Biochemist: The target is mitochondrial single-stranded DNA-binding protein, isoform X1, from Centruroides vittatus.

Its sequence: MNFTRLFYSSSIKKFPILKHVKSFSDQGSHSVEKSINQVTLLGRVGMDPQMRGSESNKVLIFTLATNSNYKYSSGETRQKTEWHRISVFREHLRSNLNQYLKKGSRVFVQGRIMYGEIKDSNGISHVTTTIVADDVVFLGDSRSKQIEQDED

The starting 76-residue minibinder: EEEDEIIEDFLDENGNFDINMVVYFLDIYYYLLEEDPKPYGEAKSKLYKAIYEFTDDEEIARDLFEYVLDFIKSQQ

Predicted starting complex, target first:
């Protein structure tokens, strides 16, 4: 297997692991590189969702906060909030979320990550992400019990 | 527990606003322009309103709004 050698490559420009991964069905078939792109998030919605776009290209967008704890080399533990940009294209899911999703909702999101880039005013490129949601599930709405900021 | 820690919920490791948050509001801005393409229209004020709703803090909202405006200018 050459995957391990490609994984150790120092070629940053090519990311050789991703370029040289072949599917296990590469046995003379119409070889399409097999991959998995699945993201699962559980968090709180940052603001009421925005239904945007033209009538033929509607999208519902919202932000999702996740919190994690990590330790610095000093031994100190800190909580970090990360904001995820969620895009919803599926019509039935958009309609459901537009009606029920609110700032503070606790939801489970399953979807795919997509990458983009943007340049700042200094010409520096930034990698961006969006999660294209395939499903959003409301998790037992106990907002009244935990109150915002109760985590911790 | 200090006020500085509240703004840090919105910042990355380098002290900049999280780029995906910035792009989220850039997307809102460009959608608002598509919906009402008036020159010098209401898109920026509606953008600020969305940012303020998100932050629940006027000072953070102003900082984020100005940061997003910088990206908007760089796309012209």
């Amino acid at each position: 297997m050459n995957f391990t050698r490609l994984f150790y490559s120092s070629s940053i420009k090519k990311f050789p692991i991703l370029k040289h991964v072949k599917s296990f069905s590469d046995q003379g078939s119409h070889s399409v590189e097999k991959s998995i792109n699945q993201v699962t998030l559980l968090g709180r919605v940052g603001m009421d969702p925005q239904m945007r776009g033209s009538e033929s290209n509607k999208v519902l967008i919202f932000t999702l906060a996740t919190n994690s704890n990590y330790k610095y080399s000093s031994g100190e533990t800190r909580q970090k909030t990360e904001w995820h940009r969620i895009s919803v294209f599926r019509e039935h899911l958009r309609s459901n979320l537009n009606q029920y999703l609110k700032k503070g909702s606790r939801v489970f999101v399953q979807g795919r990550i997509m990458y983009g880039e943007i340049k700042d005013s200094n010409g520096i490129s930034h990698v961006t992400t969006t999660i294209v949601a395939d499903d959003v599930v409301f998790l037992g709405d106990s907002r009244s019990k935990q109150i915002e900021q109760d985590e911790d | 527990e200090e006020e500085d820690e509240i703004i840090e919920d919105f910042l990355d490791e380098n002290g900049n606003f999280d780029i995906n948050m910035v792009v989220y509001f850039l997307d809102i801005y460009y959608y608002l322009l598509e919906e009402d393409p008036k020159p010098y229209g209401e898109a920026k004020s509606k953008l600020y309103k969305a940012i303020y709703e998100f932050t629940d803090d006027e000072e953070i909202a102003r900082d984020l709004f100005e940061y997003v405006l910088d990206f908007i200018k760089s796309q012209q």

Where does it sit?

Structural biologist: Mostly across the target's strands, with binder helix 2 reaching Met47, Trp83, Arg85 and Ile118. All structures and outcomes here are computed, not measured.

Biochemist: What do you predict for target engagement with Y24M?

Structural biologist: Probably weaker engagement. Binder Tyr24, in helix 2, rests against target Met47, Ile61, Phe62, Thr63 and Arg85. Methionine no longer reaches Phe62, suggesting a ring fills this space better.

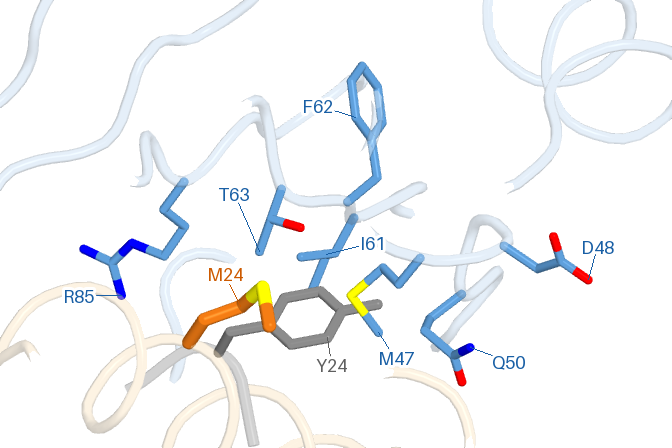
Y24M, with the old side chain gray, the new one orange, and target residues including Met47, Phe62 and Arg85 blue. These views use one predicted model apiece and draw its polar contacts as dashes; some don't hold up in repeat predictions, and the text doesn't count them.

Biochemist: What happens to binding with Y24F?

Structural biologist: It is predicted to improve. Phenylalanine keeps all of tyrosine's partners, so this largely nonpolar patch seems to prefer a ring without the hydroxyl. This becomes the best design so far.

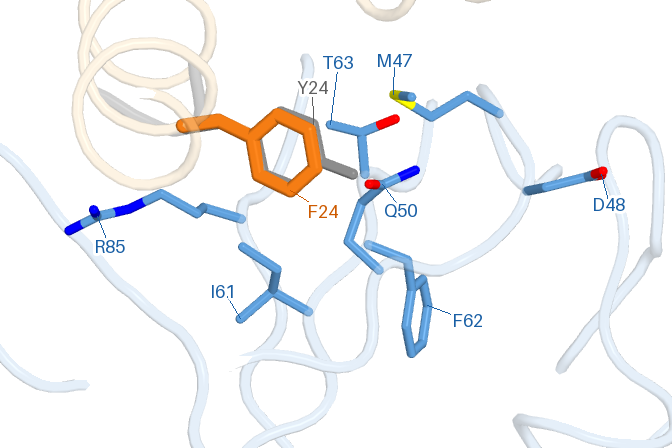
Y24F among target Met47, Ile61, Phe62, Thr63 and Arg85.

Biochemist: Say we add Y31P+E53L. Gain, loss, or no real change?

Structural biologist: A large predicted loss, with no reliable placement. Binder Tyr31 previously met target Arg52, Gly53 and Val59, and Glu53 met Met47, Asp48 and Lys103. Proline may distort helix 2, but either replacement could be responsible.

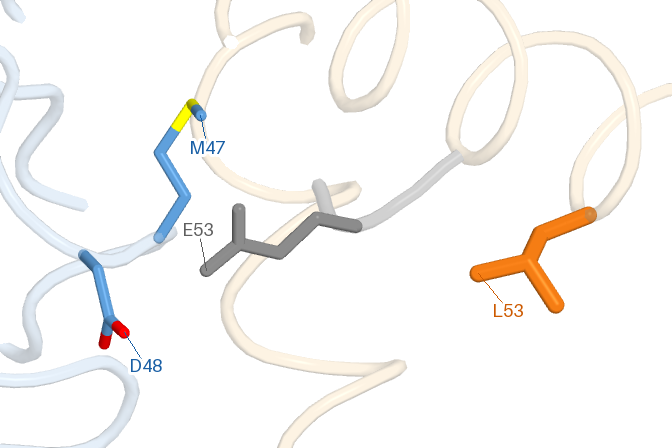
E53L, overlaid on the earlier pose, near target Met47 and Asp48.

Biochemist: Does Y31F reduce affinity?

Structural biologist: Yes, predicted affinity decreases. The ring still meets target Arg52, Gly53 and Val59, so local contacts don't explain the hydroxyl's advantage. Elsewhere, binder Glu53 and Phe54 lose some contacts.

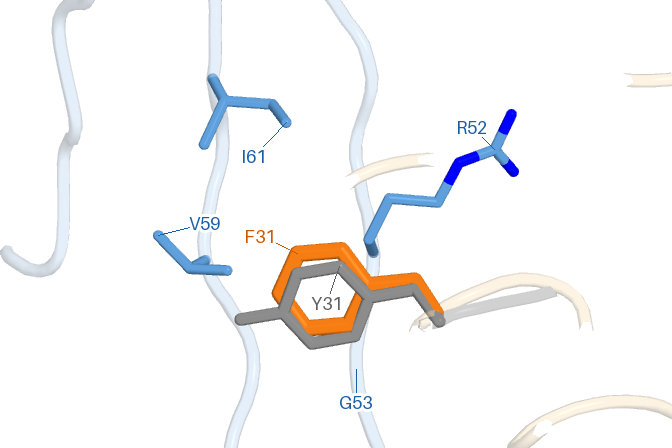
Y31F beside target Arg52, Gly53 and Val59.

Biochemist: Is binding gained or reduced with D9S+E53Y?

Structural biologist: Greatly reduced, in the prediction. Binder Ser9 keeps the backbone hydrogen bond to target Trp83. In helix 3, Tyr53 leans on target Lys103 but loses glutamate's bond to Asp48, and binder Glu35 loses its salt bridge to Arg52. Neither replacement can be singled out.

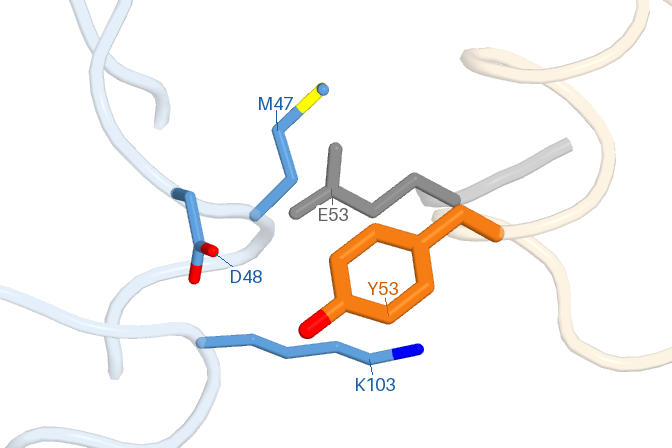
E53Y beside target Met47, Asp48 and Lys103.

Biochemist: Does M21I+V23A compromise recognition?

Structural biologist: No, predicted recognition improves. In helix 2, Ile21 keeps methionine's contact with target Trp83. Ala23 gives up target Ile118 but gains a backbone hydrogen bond to Arg85, while binder Val22 and Leu26 now reach Ile118. The helix may settle closer, though the credit belongs to the pair. Both join Y24F in the best design so far.

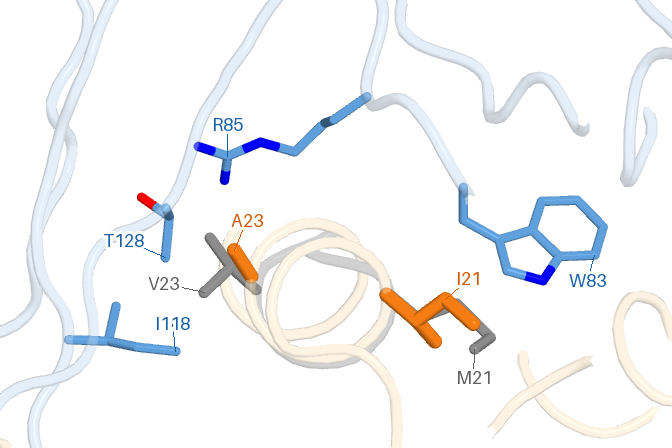
M21I+V23A near target Trp83, Arg85, Ile118 and Thr128.

Biochemist: Predict the consequence of E3F+A50D.

Structural biologist: Weaker engagement is expected. Binder position 3 has no stable partner either way. Ala50, in helix 3, grazes target Met47; aspartate also brushes Gln50 and Arg52, and the binder's Glu35 salt bridge to Arg52 disappears. The added charge may disturb that corner.

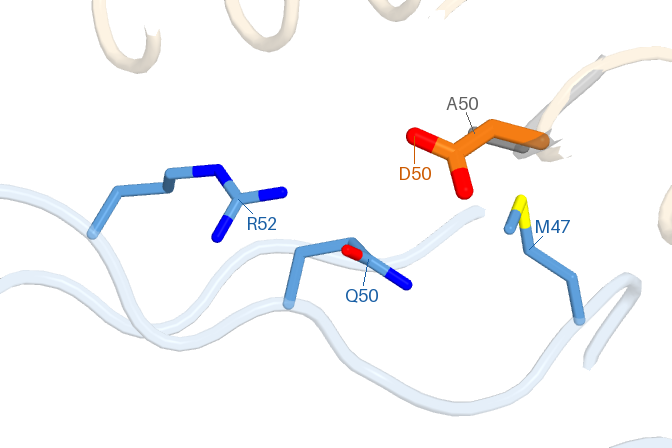
A50D near target Met47, Gln50 and Arg52.

Biochemist: What happens when the binder carries Y31S?

Structural biologist: Modelled binding deteriorates sharply, and the mutant cannot be placed with confidence. Serine is presumably too small to cover target Arg52, Gly53 and Val59 as tyrosine does.

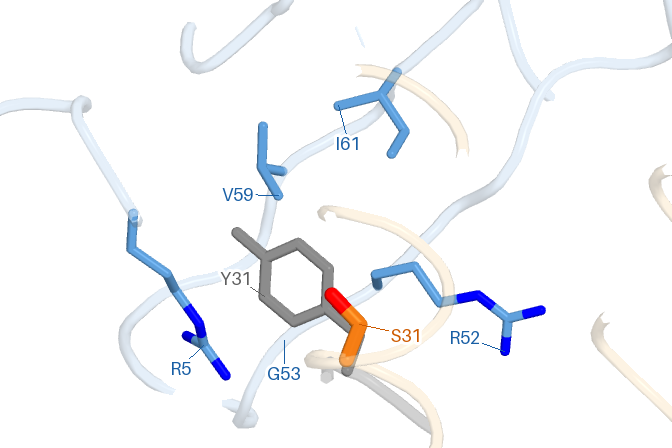
Y31S, overlaid on the earlier pose, near target Arg52, Gly53 and Val59.

Biochemist: Suppose we introduce Y31S+F54Y. Gain, loss, or no change?

Structural biologist: A large predicted loss, again without a dependable pose. Binder Phe54, in helix 3, normally lies against target Gly46, Met47, Thr63 and Trp83. Y31S alone is so damaging that this says little about F54Y.

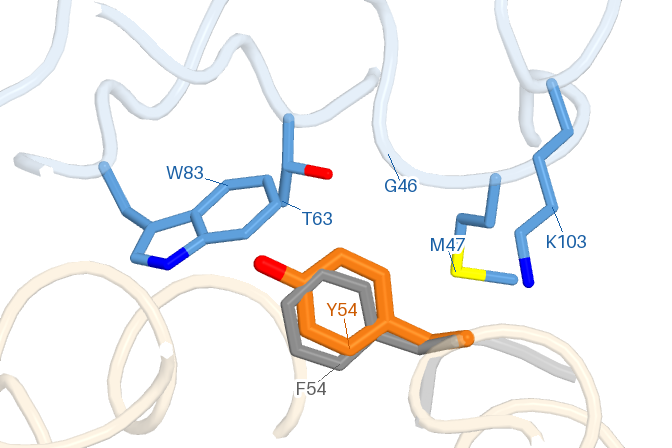
F54Y from the double mutant, overlaid on the earlier pose, near target Met47 and Trp83.

Biochemist: Does F54Y alone reduce affinity?

Structural biologist: Yes, computed affinity falls steeply. Tyrosine keeps phenylalanine's partners and adds a backbone hydrogen bond to target Lys103, though neighbouring binder Glu53 loses contacts. Burying a polar hydroxyl here may be costly.

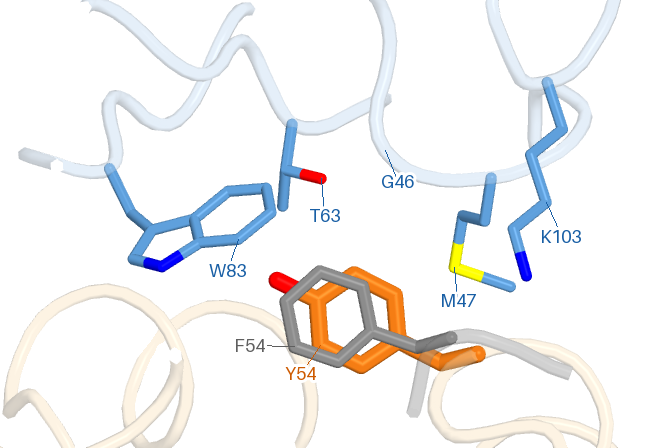
F54Y among target Gly46, Met47, Thr63, Trp83 and Lys103.

Biochemist: Is binding gained or reduced with E1S?

Structural biologist: Neither; predicted binding is about the same. The binder's first residue has no lasting target contact in either form, and Glu1 stays.

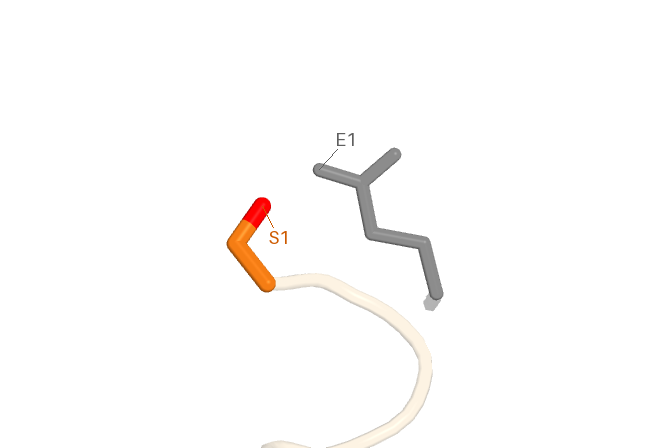
E1S, with the old binder overlaid on the new pose and no target residue close enough to draw.

Biochemist: Does D9F+D27V compromise recognition?

Structural biologist: Yes, predicted recognition suffers badly, leaving no trustworthy pose. Binder Asp9 contacted target Thr81 and Trp83, while Asp27 paired with Arg85. Valine cannot form that salt bridge, a plausible cost, but the bulk of Phe9 could also matter.

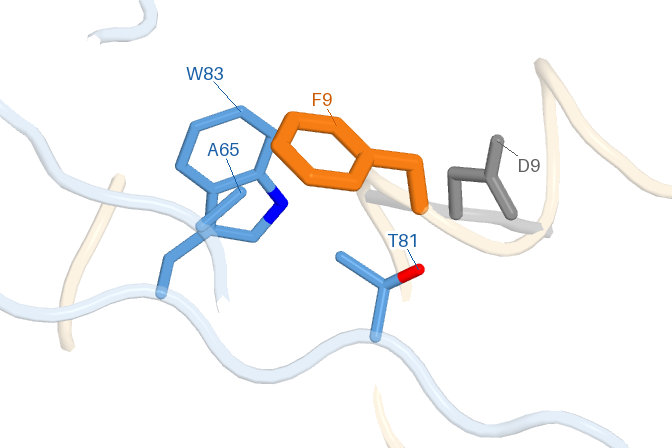
D9F, overlaid on the earlier pose, near target Ala65, Thr81 and Trp83.

Biochemist: What is your prediction for A23P+E34M?

Structural biologist: Probably much weaker engagement, with a shifted pose. Binder Pro23 loses the backbone hydrogen bond to target Arg85, and Met34 loses glutamate's salt bridge to Arg5. Proline may strain helix 2, though this mutant doesn't separate the effects.

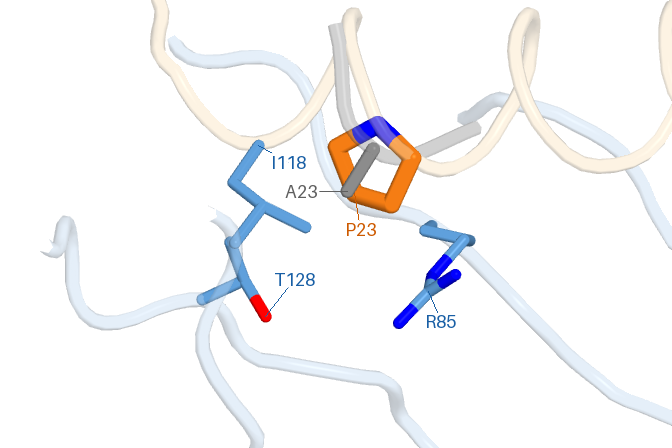
A23P beside target Arg85, Ile118 and Thr128.

Biochemist: What happens to binding with E34R?

Structural biologist: It is expected to stay level, so Glu34 remains. The salt bridge to target Arg5 disappears and looks dispensable, pointing toward proline in the previous mutant. Binder Glu53 also loses its contacts with target Met47 and Asp48, so those alone are a weak explanation for earlier losses.

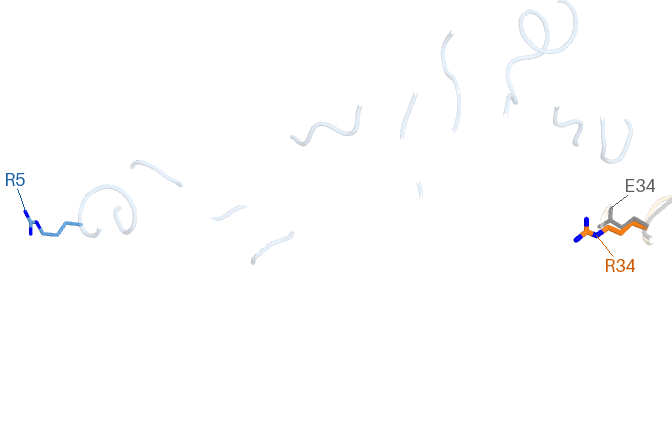
E34R near target Arg5.

Biochemist: Say we add only E3F. Gain, loss, or no real change?

Structural biologist: No real change is predicted, and Glu3 stays. Neither side chain on helix 1 steadily engages the target. That implicates A50D in the earlier pair.

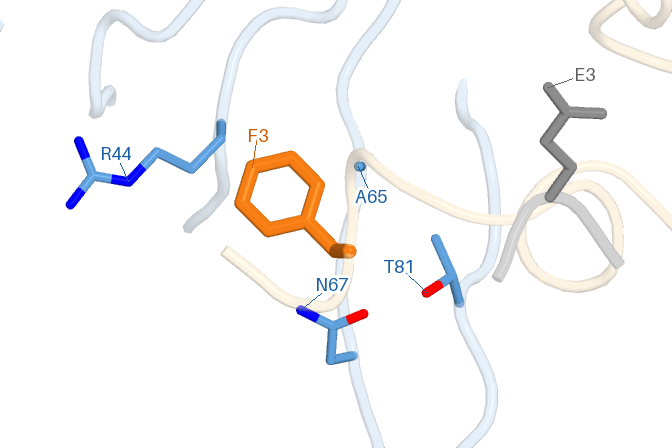
E3F, with the old binder overlaid on the new pose, near target Arg44, Ala65, Asn67 and Thr81.

Biochemist: Does Y31R+E34L reduce affinity?

Structural biologist: Yes, predicted affinity drops greatly, and placement becomes uncertain. Since binder position 34 tolerates losing its salt bridge, I suspect Arg31, which trades the ring for a positive charge near target Arg52.

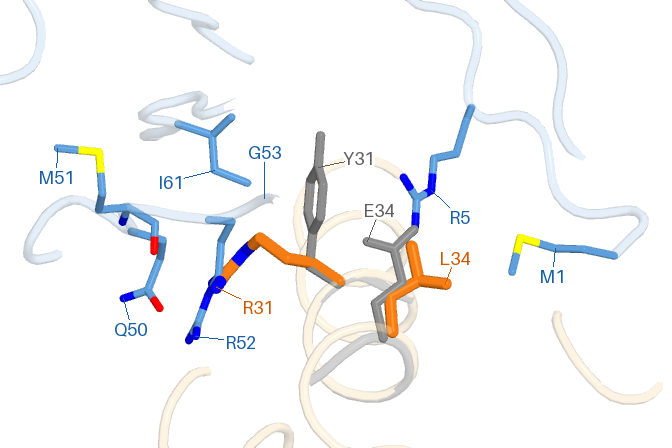
Y31R+E34L, overlaid on the earlier pose, near target Arg5, Arg52 and Gly53.

Biochemist: Is binding gained or reduced with L26V+I28L?

Structural biologist: Reduced, by prediction. In helix 2, Val26 touches target Tyr8 instead of Ile118, while Leu28 keeps Gln50 and adds Arg52. Poorer nonpolar cover of Ile118 might contribute, but neither replacement is isolated.

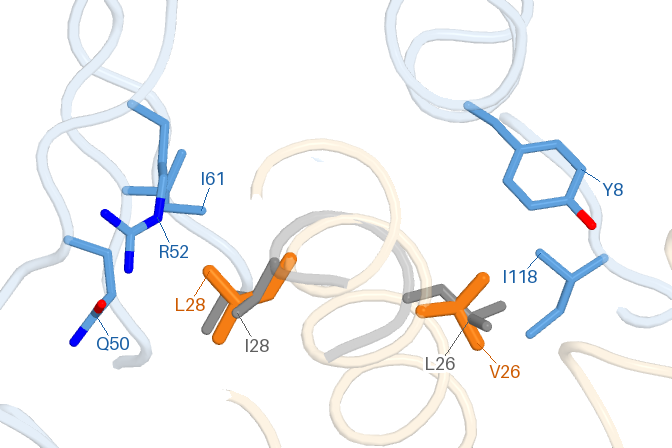
L26V+I28L near target Tyr8, Gln50, Arg52 and Ile118.

Biochemist: Which design is best overall?

Structural biologist: M21I+V23A+Y24F, predicted to bind far better than the start, with a confidently modelled interface.

Its sequence: EEEDEIIEDFLDENGNFDINIVAFFLDIYYYLLEEDPKPYGEAKSKLYKAIYEFTDDEEIARDLFEYVLDFIKSQQ

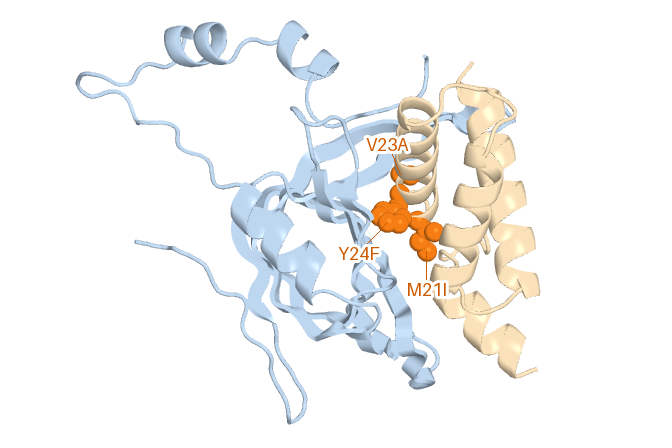
The final complex, with the target pale blue, the binder pale orange and the side chains changed by M21I+V23A+Y24F as orange spheres.

Biochemist: What does this target want from a binder?

Structural biologist: The predictions favor particular aromatic side chains: Phe24 against target Met47, Ile61 and Phe62; Tyr31 over Arg52, Gly53 and Val59; and Phe54 against Met47 and Trp83. Phenylalanine and tyrosine are not interchangeable, since the hydroxyl helps at binder position 31 but hurts at 24 and especially 54.

They also favor binder Ile21 together with a small Ala23, beside target Trp83 and Arg85, with nearby nonpolar residues covering Ile118. Keeping binder Asp27 opposite Arg85 and Glu35 opposite Arg52 looks prudent, although neither is examined alone. Binder positions 1, 3 and 34 tolerate the single replacements tried. The predictions argue against shrinking Tyr31 or removing the ring at 24 and, on evidence from paired replacements, against aspartate at 50 or proline in helix 2.